Side-chain replacements in a nanobody against a DUF3168 domain-containing protein

The target is a DUF3168 domain-containing protein from Bacillota: MINKVYSILKALNIPVKYMLRPELNSKNKIVASYHFFSEGYETYGDGKGKEFGGSLQVDIFSTVDYTSIVDQTMFLLESNGFRLADSRDSFDSLNANTQYYQKTMVFNYIESGVQNGSKN

The starting binder is a nanobody, numbered sequentially along its chain: EVQLQESGGGLVQAGGSLRLSCAASGSISSYDVLGWYRQAPGKQREVVAVIYSDGDTVYVDSVKGRFTISRDNAKNTVYLQMNSLKPEDTAVYYCNVATTSTPEPGEWGKGTLVTVSS

Backbone model:
Amino acid sequence: MINKVYSILKALNIPVKYMLRPELNSKNKIVASYHFFSEGYETYGDGKGKEFGGSLQVDIFSTVDYTSIVDQTMFLLESNGFRLADSRDSFDSLNANTQYYQKTMVFNYIESGVQNGSKN
Amino acid sequence: EVQLQESGGGLVQAGGSLRLSCAASGSISSYDVLGWYRQAPGKQREVVAVIYSDGDTVYVDSVKGRFTISRDNAKNTVYLQMNSLKPEDTAVYYCNVATTSTPEPGEWGKGTLVTVSS
Repeated sequence: MINKVYSILKALNIPVKYMLRPELNSKNKIVASYHFFSEGYETYGDGKGKEFGGSLQVDIFSTVDYTSIVDQTMFLLESNGFRLADSRDSFDSLNANTQYYQKTMVFNYIESGVQNGSKN
Repeated sequence: EVQLQESGGGLVQAGGSLRLSCAASGSISSYDVLGWYRQAPGKQREVVAVIYSDGDTVYVDSVKGRFTISRDNAKNTVYLQMNSLKPEDTAVYYCNVATTSTPEPGEWGKGTLVTVSS
């Protein structure tokens, strides 16, 4: 799952890291991180089976307009079997003179609905 | 890093077709993600279509069923077949390639202009 999400997010053509935020600087003005939580088996709505799944959090950090990157992130993940469950904006400081925007997106997934990254 | 050159753009009437080509200076067989992107006037660049190393493809809803991304590893070329073109498809089209073995984003080329008249 880690490698699959990394491959999906590489299409954004921005720095991406698992668990860690890539450095925001004058060269890298939009960056992403991702991690997983609430992993486990879920019962289908029909009550017949259990599937392994969880939640994916993707954070976009930016010192510039990030609207297009956020829309593309949602598109890429939803096209690969992730379902957007929540999103929120925040604003914070890197240091006394530099601020950034953050978009947090949470996607729910079931592993059988996401393609295996080891094909080919 | 390979160098990429987009071509095949031009002026076409609505309903027409174009085939875009993205020629690479070296092998593309080791790249995990190949994509076509577009930037309309006054807008940010957006993803249009992606082909992954496993052969899976993804298309933005506005082009689904009309556009087809493909790759030819022997020619080191990525293609975008664009059918049933609409005026809203007017943009500069860019290609890019990425590998999960390196963290650096790819550089953008000059692109190729597609103009669709009504």

All structures and binding outcomes here are predicted from models of the complex, and none is measured.

Trial 1 makes the replacements D56->Q in CDR2 and T100->W in CDR3. Compared with the starting design, the computed effect on binding is strongly negative. Binder D56 forms a salt bridge with target K119, and T100 rests against target Y6 and S7. The variant has no reliably modeled binding position. Glutamine removes the charge and tryptophan may crowd the target helix, but either could be responsible.

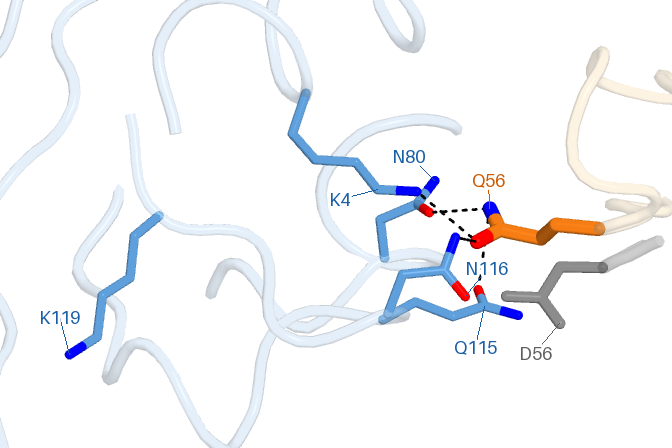
D56->Q near target K4, N80 and K119, with the old side chain gray, the new one orange and target residues blue. Here and below, any dashes link polar atoms that lie close in one sampled model; a bond that most other predictions lack is treated as absent in the text.

With V58->I/T102->E in trial 2, binding is expected to increase relative to the starting design. In CDR2, I58 lies against target F75 and S79 as valine does, and its extra carbon may fill that helical surface better. In CDR3, E102 keeps a backbone hydrogen bond to target K10. Elsewhere, binder Y52 gains a hydrogen bond to target N80, while binder V50 leaves target A11 and the salt bridge from binder D56 disappears. The replacements cannot be credited separately, and both enter the running best.

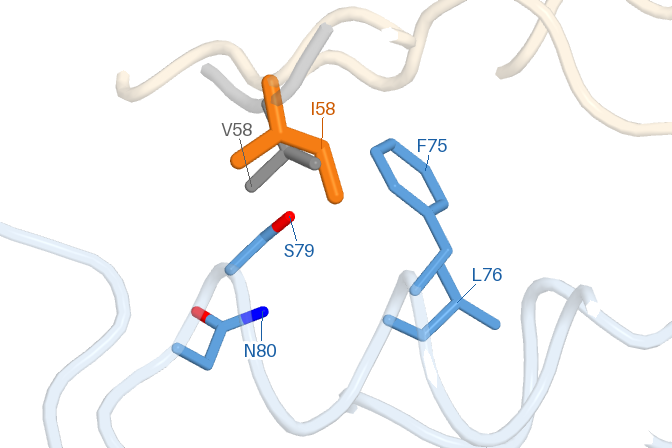
V58->I beside target F75, L76, S79 and N80.

In trial 3, D56->T/E102->W gives a predicted interface that is likely far worse than that of the running best. Before the change, binder D56 touches target G117 and the backbone of E102 bonds to target K10. Afterward, the model cannot place the binder with confidence. Losing two negative charges or adding a bulky ring could each matter.

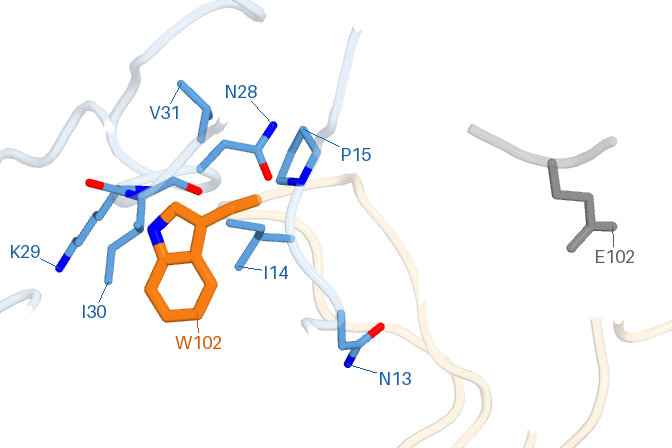
E102->W, laid onto the earlier design's pose, near target N13, I14, P15 and N28 to V31.

Trial 4, G106->S, renders the modeled binder much less sticky toward the target. This CDR3 glycine bonds through its backbone to target N13, and the serine variant finds no dependable pose. Glycine allows close approaches and backbone angles that other residues resist, so even a small side chain may disturb the loop.

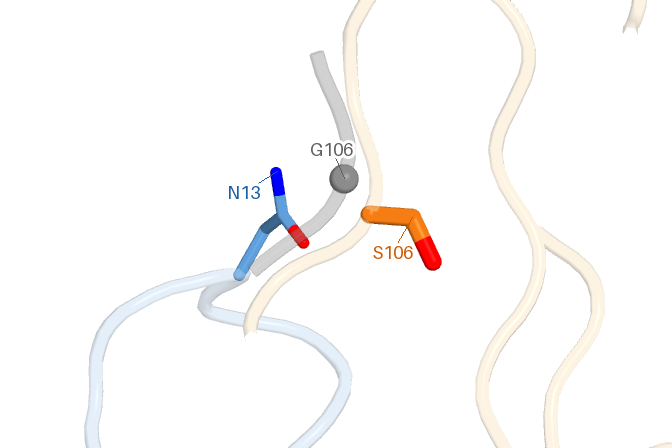
G106->S next to target N13.

Trial 5 tests Y52->H in CDR2, and the computed effect on binding is strongly negative. The binder's tyrosine forms a hydrogen bond with target N80, whereas histidine leaves the binding arrangement uncertain. Histidine is also aromatic and can form hydrogen bonds, but it is smaller and may fail to span the same space.

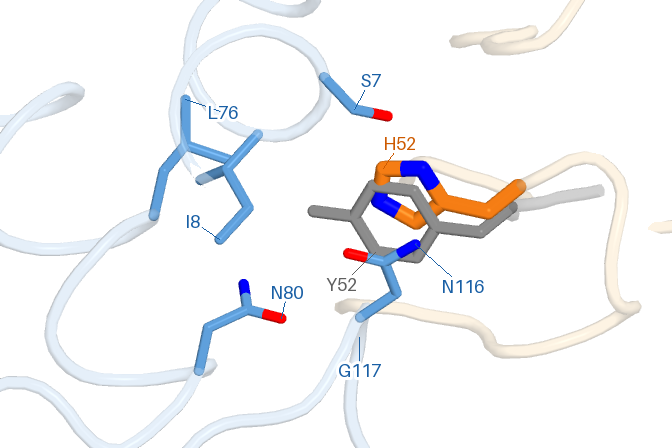
Y52->H among target S7, I8, L76, N80, N116 and G117.

With T99->V in trial 6, binding is expected to fall far below that of the running best. Both side chains only graze target K10, so the contacts do not explain the result. Valine has nearly the shape of threonine, and the missing hydroxyl may have a role within the binder's CDR3.

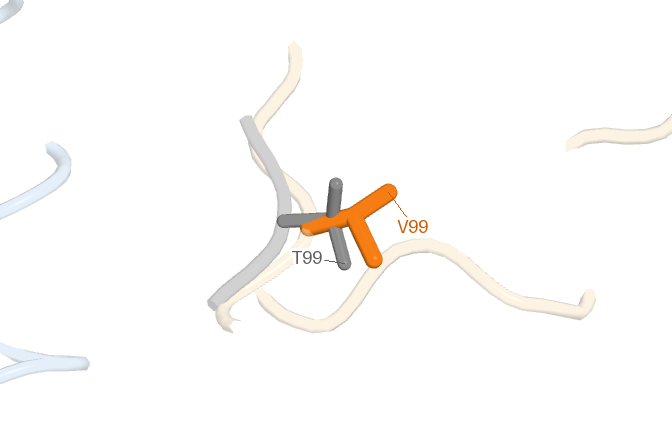
T99->V, with no target residue close enough to be drawn.

For I58->L/P103->W in trial 7, the predicted interface is likely far worse than that of the running best. Binder I58 sits against target F75 and S79, while P103 in CDR3 only brushes target Y6 and K10. No trustworthy complex emerges for the variant. Leucine shifts a branch point and tryptophan removes proline's restraint on the loop, so the cause could lie at either site.

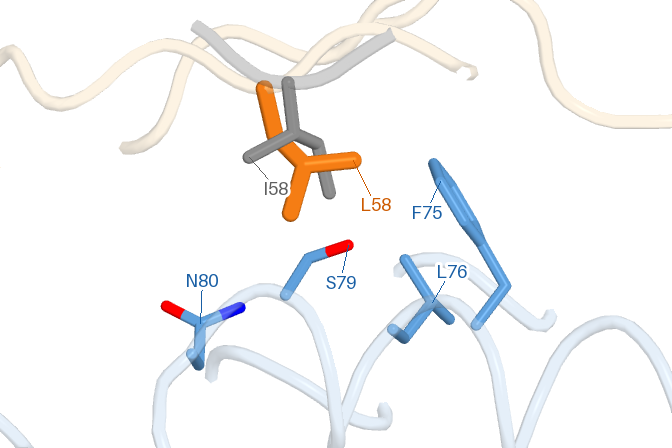
I58->L beside target F75, L76, S79 and N80.

Trial 8, N96->S, makes the binder much less sticky in the model. This residue at the base of CDR3 has only marginal contact with target N13, yet with serine the binder has no well-defined placement. So little contact hardly accounts for the loss, and asparagine may instead help support the loop.

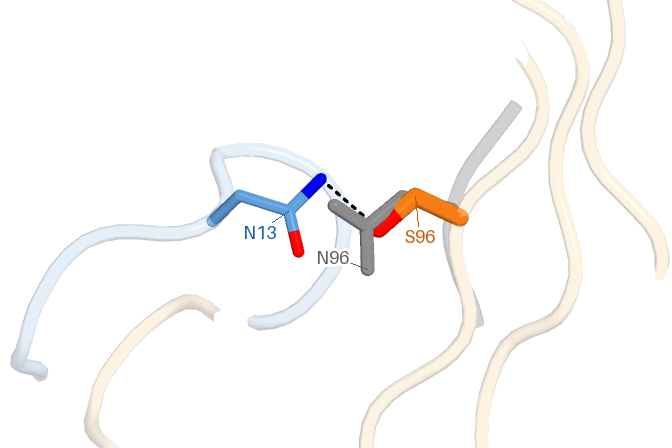
N96->S near target N13.

Trial 9 introduces A98->K/T100->K, with a strongly negative computed effect on binding. Binder A98 lies against target K10, and T100 against target Y6 and S7. The variant cannot be positioned reliably. Two new positive charges near a target lysine suggest repulsion, although crowding is also possible and neither replacement is tested alone.

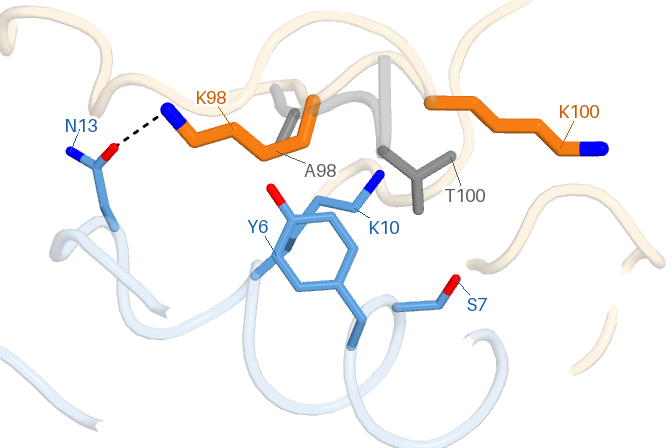
A98->K/T100->K facing target Y6, S7, K10 and N13.

With D56->N in trial 10, binding is expected to increase relative to the running best. Binder D56 touches target G117, whereas N56 only skims Q115 and N116 in the same C-terminal tail. The hydrogen bond to target N13 also passes from binder G106 to framework residue Y37. With its salt bridge already gone, aspartate may be less suitable than a neutral group of similar shape. Neutrality is no guarantee, since the paired trials with glutamine and threonine here fare poorly in prediction. N56 joins the running best.

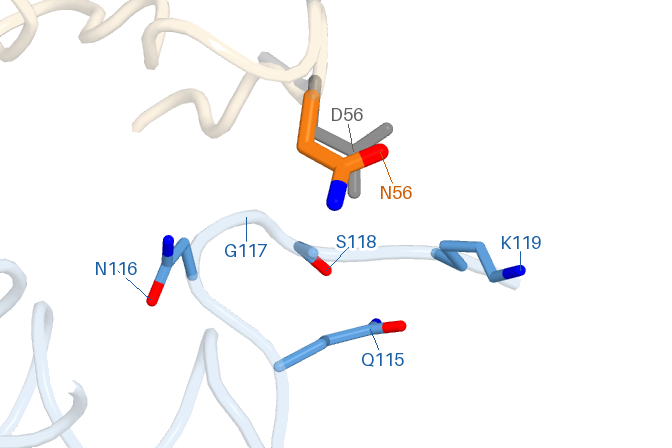
D56->N alongside target residues Q115 to K119.

For T100->Q in trial 11, the predicted interface is likely worse than that of the running best. Threonine contacts target Y6 and S7. Glutamine keeps the Y6 contact and forms hydrogen bonds to target S7 and the backbone of target N3, while the bond to target N13 returns from binder Y37 to G106. More hydrogen bonds need not mean a better design, because a long polar side chain must give up water and mobility to make them. A compact residue seems to suit this site.

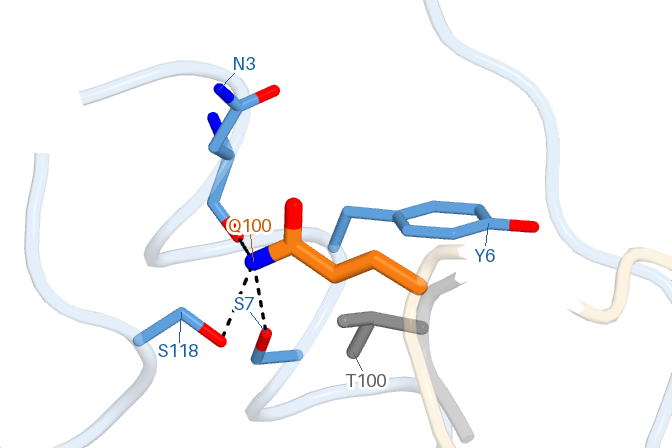
T100->Q near target N3, Y6, S7 and S118.

Trial 12, I58->T/P105->I, leaves the modeled binder much less sticky toward the target. Binder I58 now covers target F75, L76 and S79, but threonine reaches only F75. In CDR3, I105 retains proline's contacts with target N13, I14 and P15, and binder G106 again takes the N13 bond from Y37. Reduced nonpolar coverage at 58 is a plausible cause, though the loss of proline's rigidity may also count.

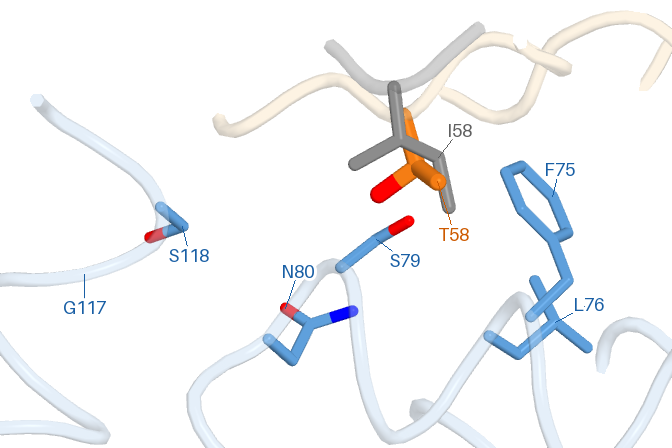
I58->T near target F75, L76, S79 and N80.

Trial 13 combines Y52->L/D54->E in CDR2, and the computed effect on binding is negative. Binder Y52 lies against target N116 and G117, whereas leucine contacts target I8. D54 brushes target N116, and the longer E54 makes only faint contacts with target K4, Q115, G117 and S118. Binder S53 gains a hydrogen bond to target S7. Weaker packing against the tail may explain the decline, but the two effects are not separated.

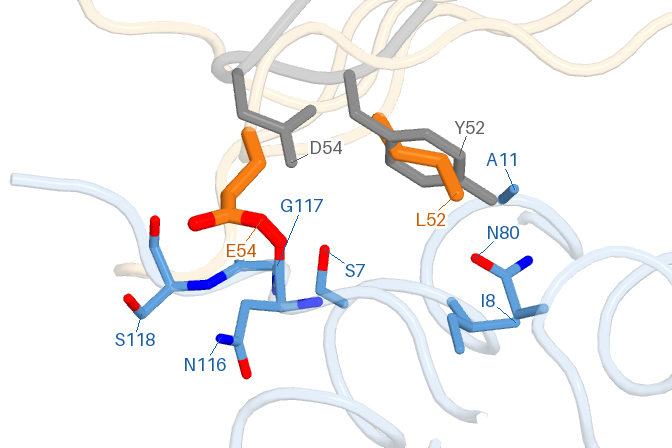
Y52->L/D54->E among target S7, I8, A11, N80 and N116 to S118.

With D54->I in trial 14, binding is expected to stay about level with the running best. Isoleucine turns a marginal contact with target N116 into packing against N116, G117 and K119, and the bond to target N13 moves from binder Y37 to G106. The tail is polar and probably mobile, so added nonpolar contact may be worth little. D54 stays.

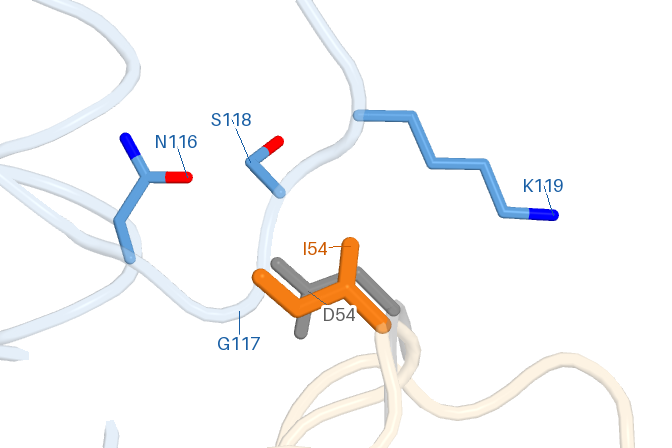
D54->I alongside target N116, G117, S118 and K119.

For A98->L in trial 15, the predicted interface is likely better than that of the running best. The binder's alanine reaches only target K10, while leucine contacts both K10 and N13. Lysine has a long hydrocarbon stem, and leucine can plausibly cover it without bringing in a like charge. Binder G106 takes the N13 bond from Y37 here too, but that exchange accompanies mixed outcomes and is unlikely to be the cause. L98 is carried forward.

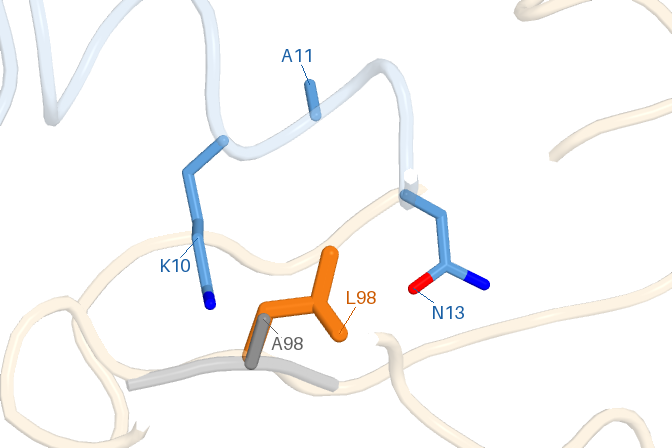
A98->L facing target K10, A11 and N13.

Trial 16, Y52->N, makes the binder much less sticky in the model. Tyrosine bonds to target N80 and rests against target N116 and G117, whereas asparagine holds no consistent contact. Binder D54 also loses target G117, and binder V60 loses target F75. Together with the histidine and leucine variants, this suggests that position 52 needs tyrosine's size and reach.

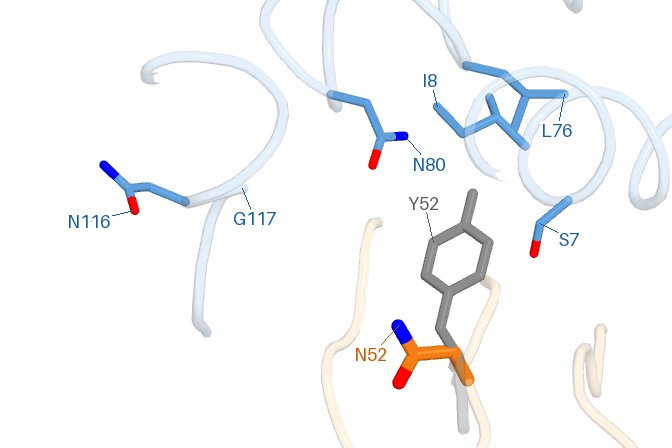
Y52->N among target S7, I8, L76, N80, N116 and G117.

Trial 17 tests S53->Y in CDR2, and the computed effect on binding is roughly flat. Serine's hydrogen bond to the backbone of target G117 gives way to packing against G117 and K119. Binder D32 and V50 gain contacts with target K119 and A11, respectively, and binder Y52 exchanges its bond to target N80 for one to the backbone of target I8. The gains and losses appear to cancel, which suggests that the N80 bond is replaceable. S53 stays.

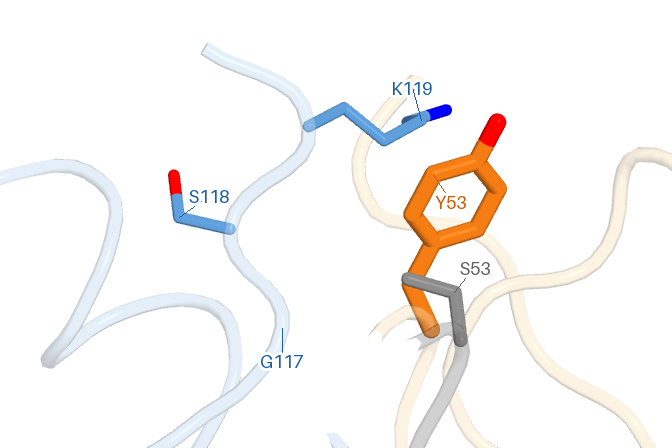
S53->Y beside target G117, S118 and K119.

With Y59->L/E102->D in trial 18, binding is expected to remain about level with the running best. Binder residue 59 in CDR2 only grazes target F75 in either form, and D102 preserves the backbone bond to target K10, which need not depend on side-chain length. New hydrogen bonds from binder Q44 and R45 to target S68, and a contact from binder V50 to target A11, bring no clear predicted benefit. Neither replacement is kept.

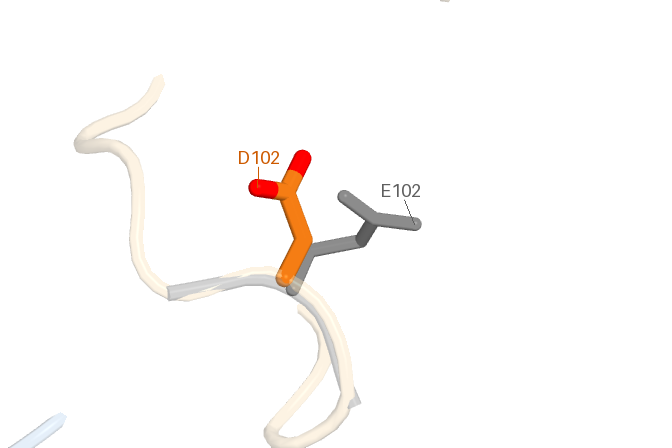
E102->D, with no target residue close enough to be drawn.

The best design overall carries D56->N/V58->I/A98->L/T102->E. It has a confidently modeled interface and is predicted to bind far better than the starting design.

Its sequence is: EVQLQESGGGLVQAGGSLRLSCAASGSISSYDVLGWYRQAPGKQREVVAVIYSDGNTIYVDSVKGRFTISRDNAKNTVYLQMNSLKPEDTAVYYCNVLTTSEPEPGEWGKGTLVTVSS

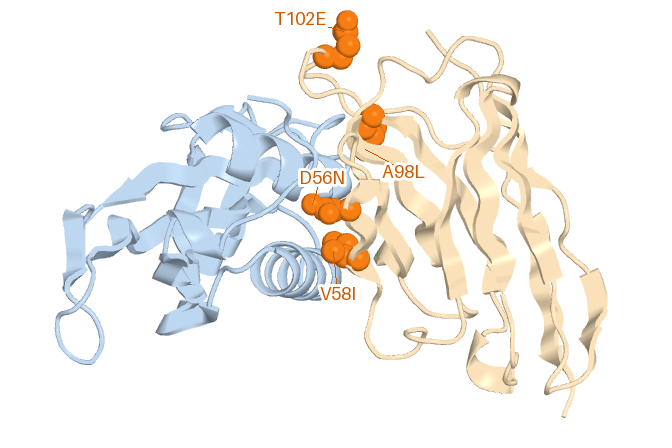
The whole final complex, with the target pale blue, the binder pale orange and side chains that differ from the start as orange spheres.

The predictions favor a binder that covers two helical patches and their neighboring loops. On the patch around target Q72 and F75, they favor isoleucine at binder 58, although it is never tested alone. It is supported by V47 and V60 against F75 and by backbone bonds from binder R45 and V47 to Q72. The binder's large Y52 reaches from target N80 to the tail, and neutral asparagine is preferred to aspartate at 56.

Along target Y6 to P15, the predictions favor uncharged leucine at binder 98, compact threonine at 100 and glycine at 106. Binder V33 and Y37 hold target A11, P105 and W108 meet target N13, and either acidic residue at 102 keeps the backbone bond to target K10.

The models argue against shrinking binder Y52, lengthening T100, placing paired lysines near target K10, or adding a side chain at 106. They also favor leaving binder N96 and T99 intact despite their scant contact, and they offer no clear reward for extra bulk at 53 or 54 against the target's tail.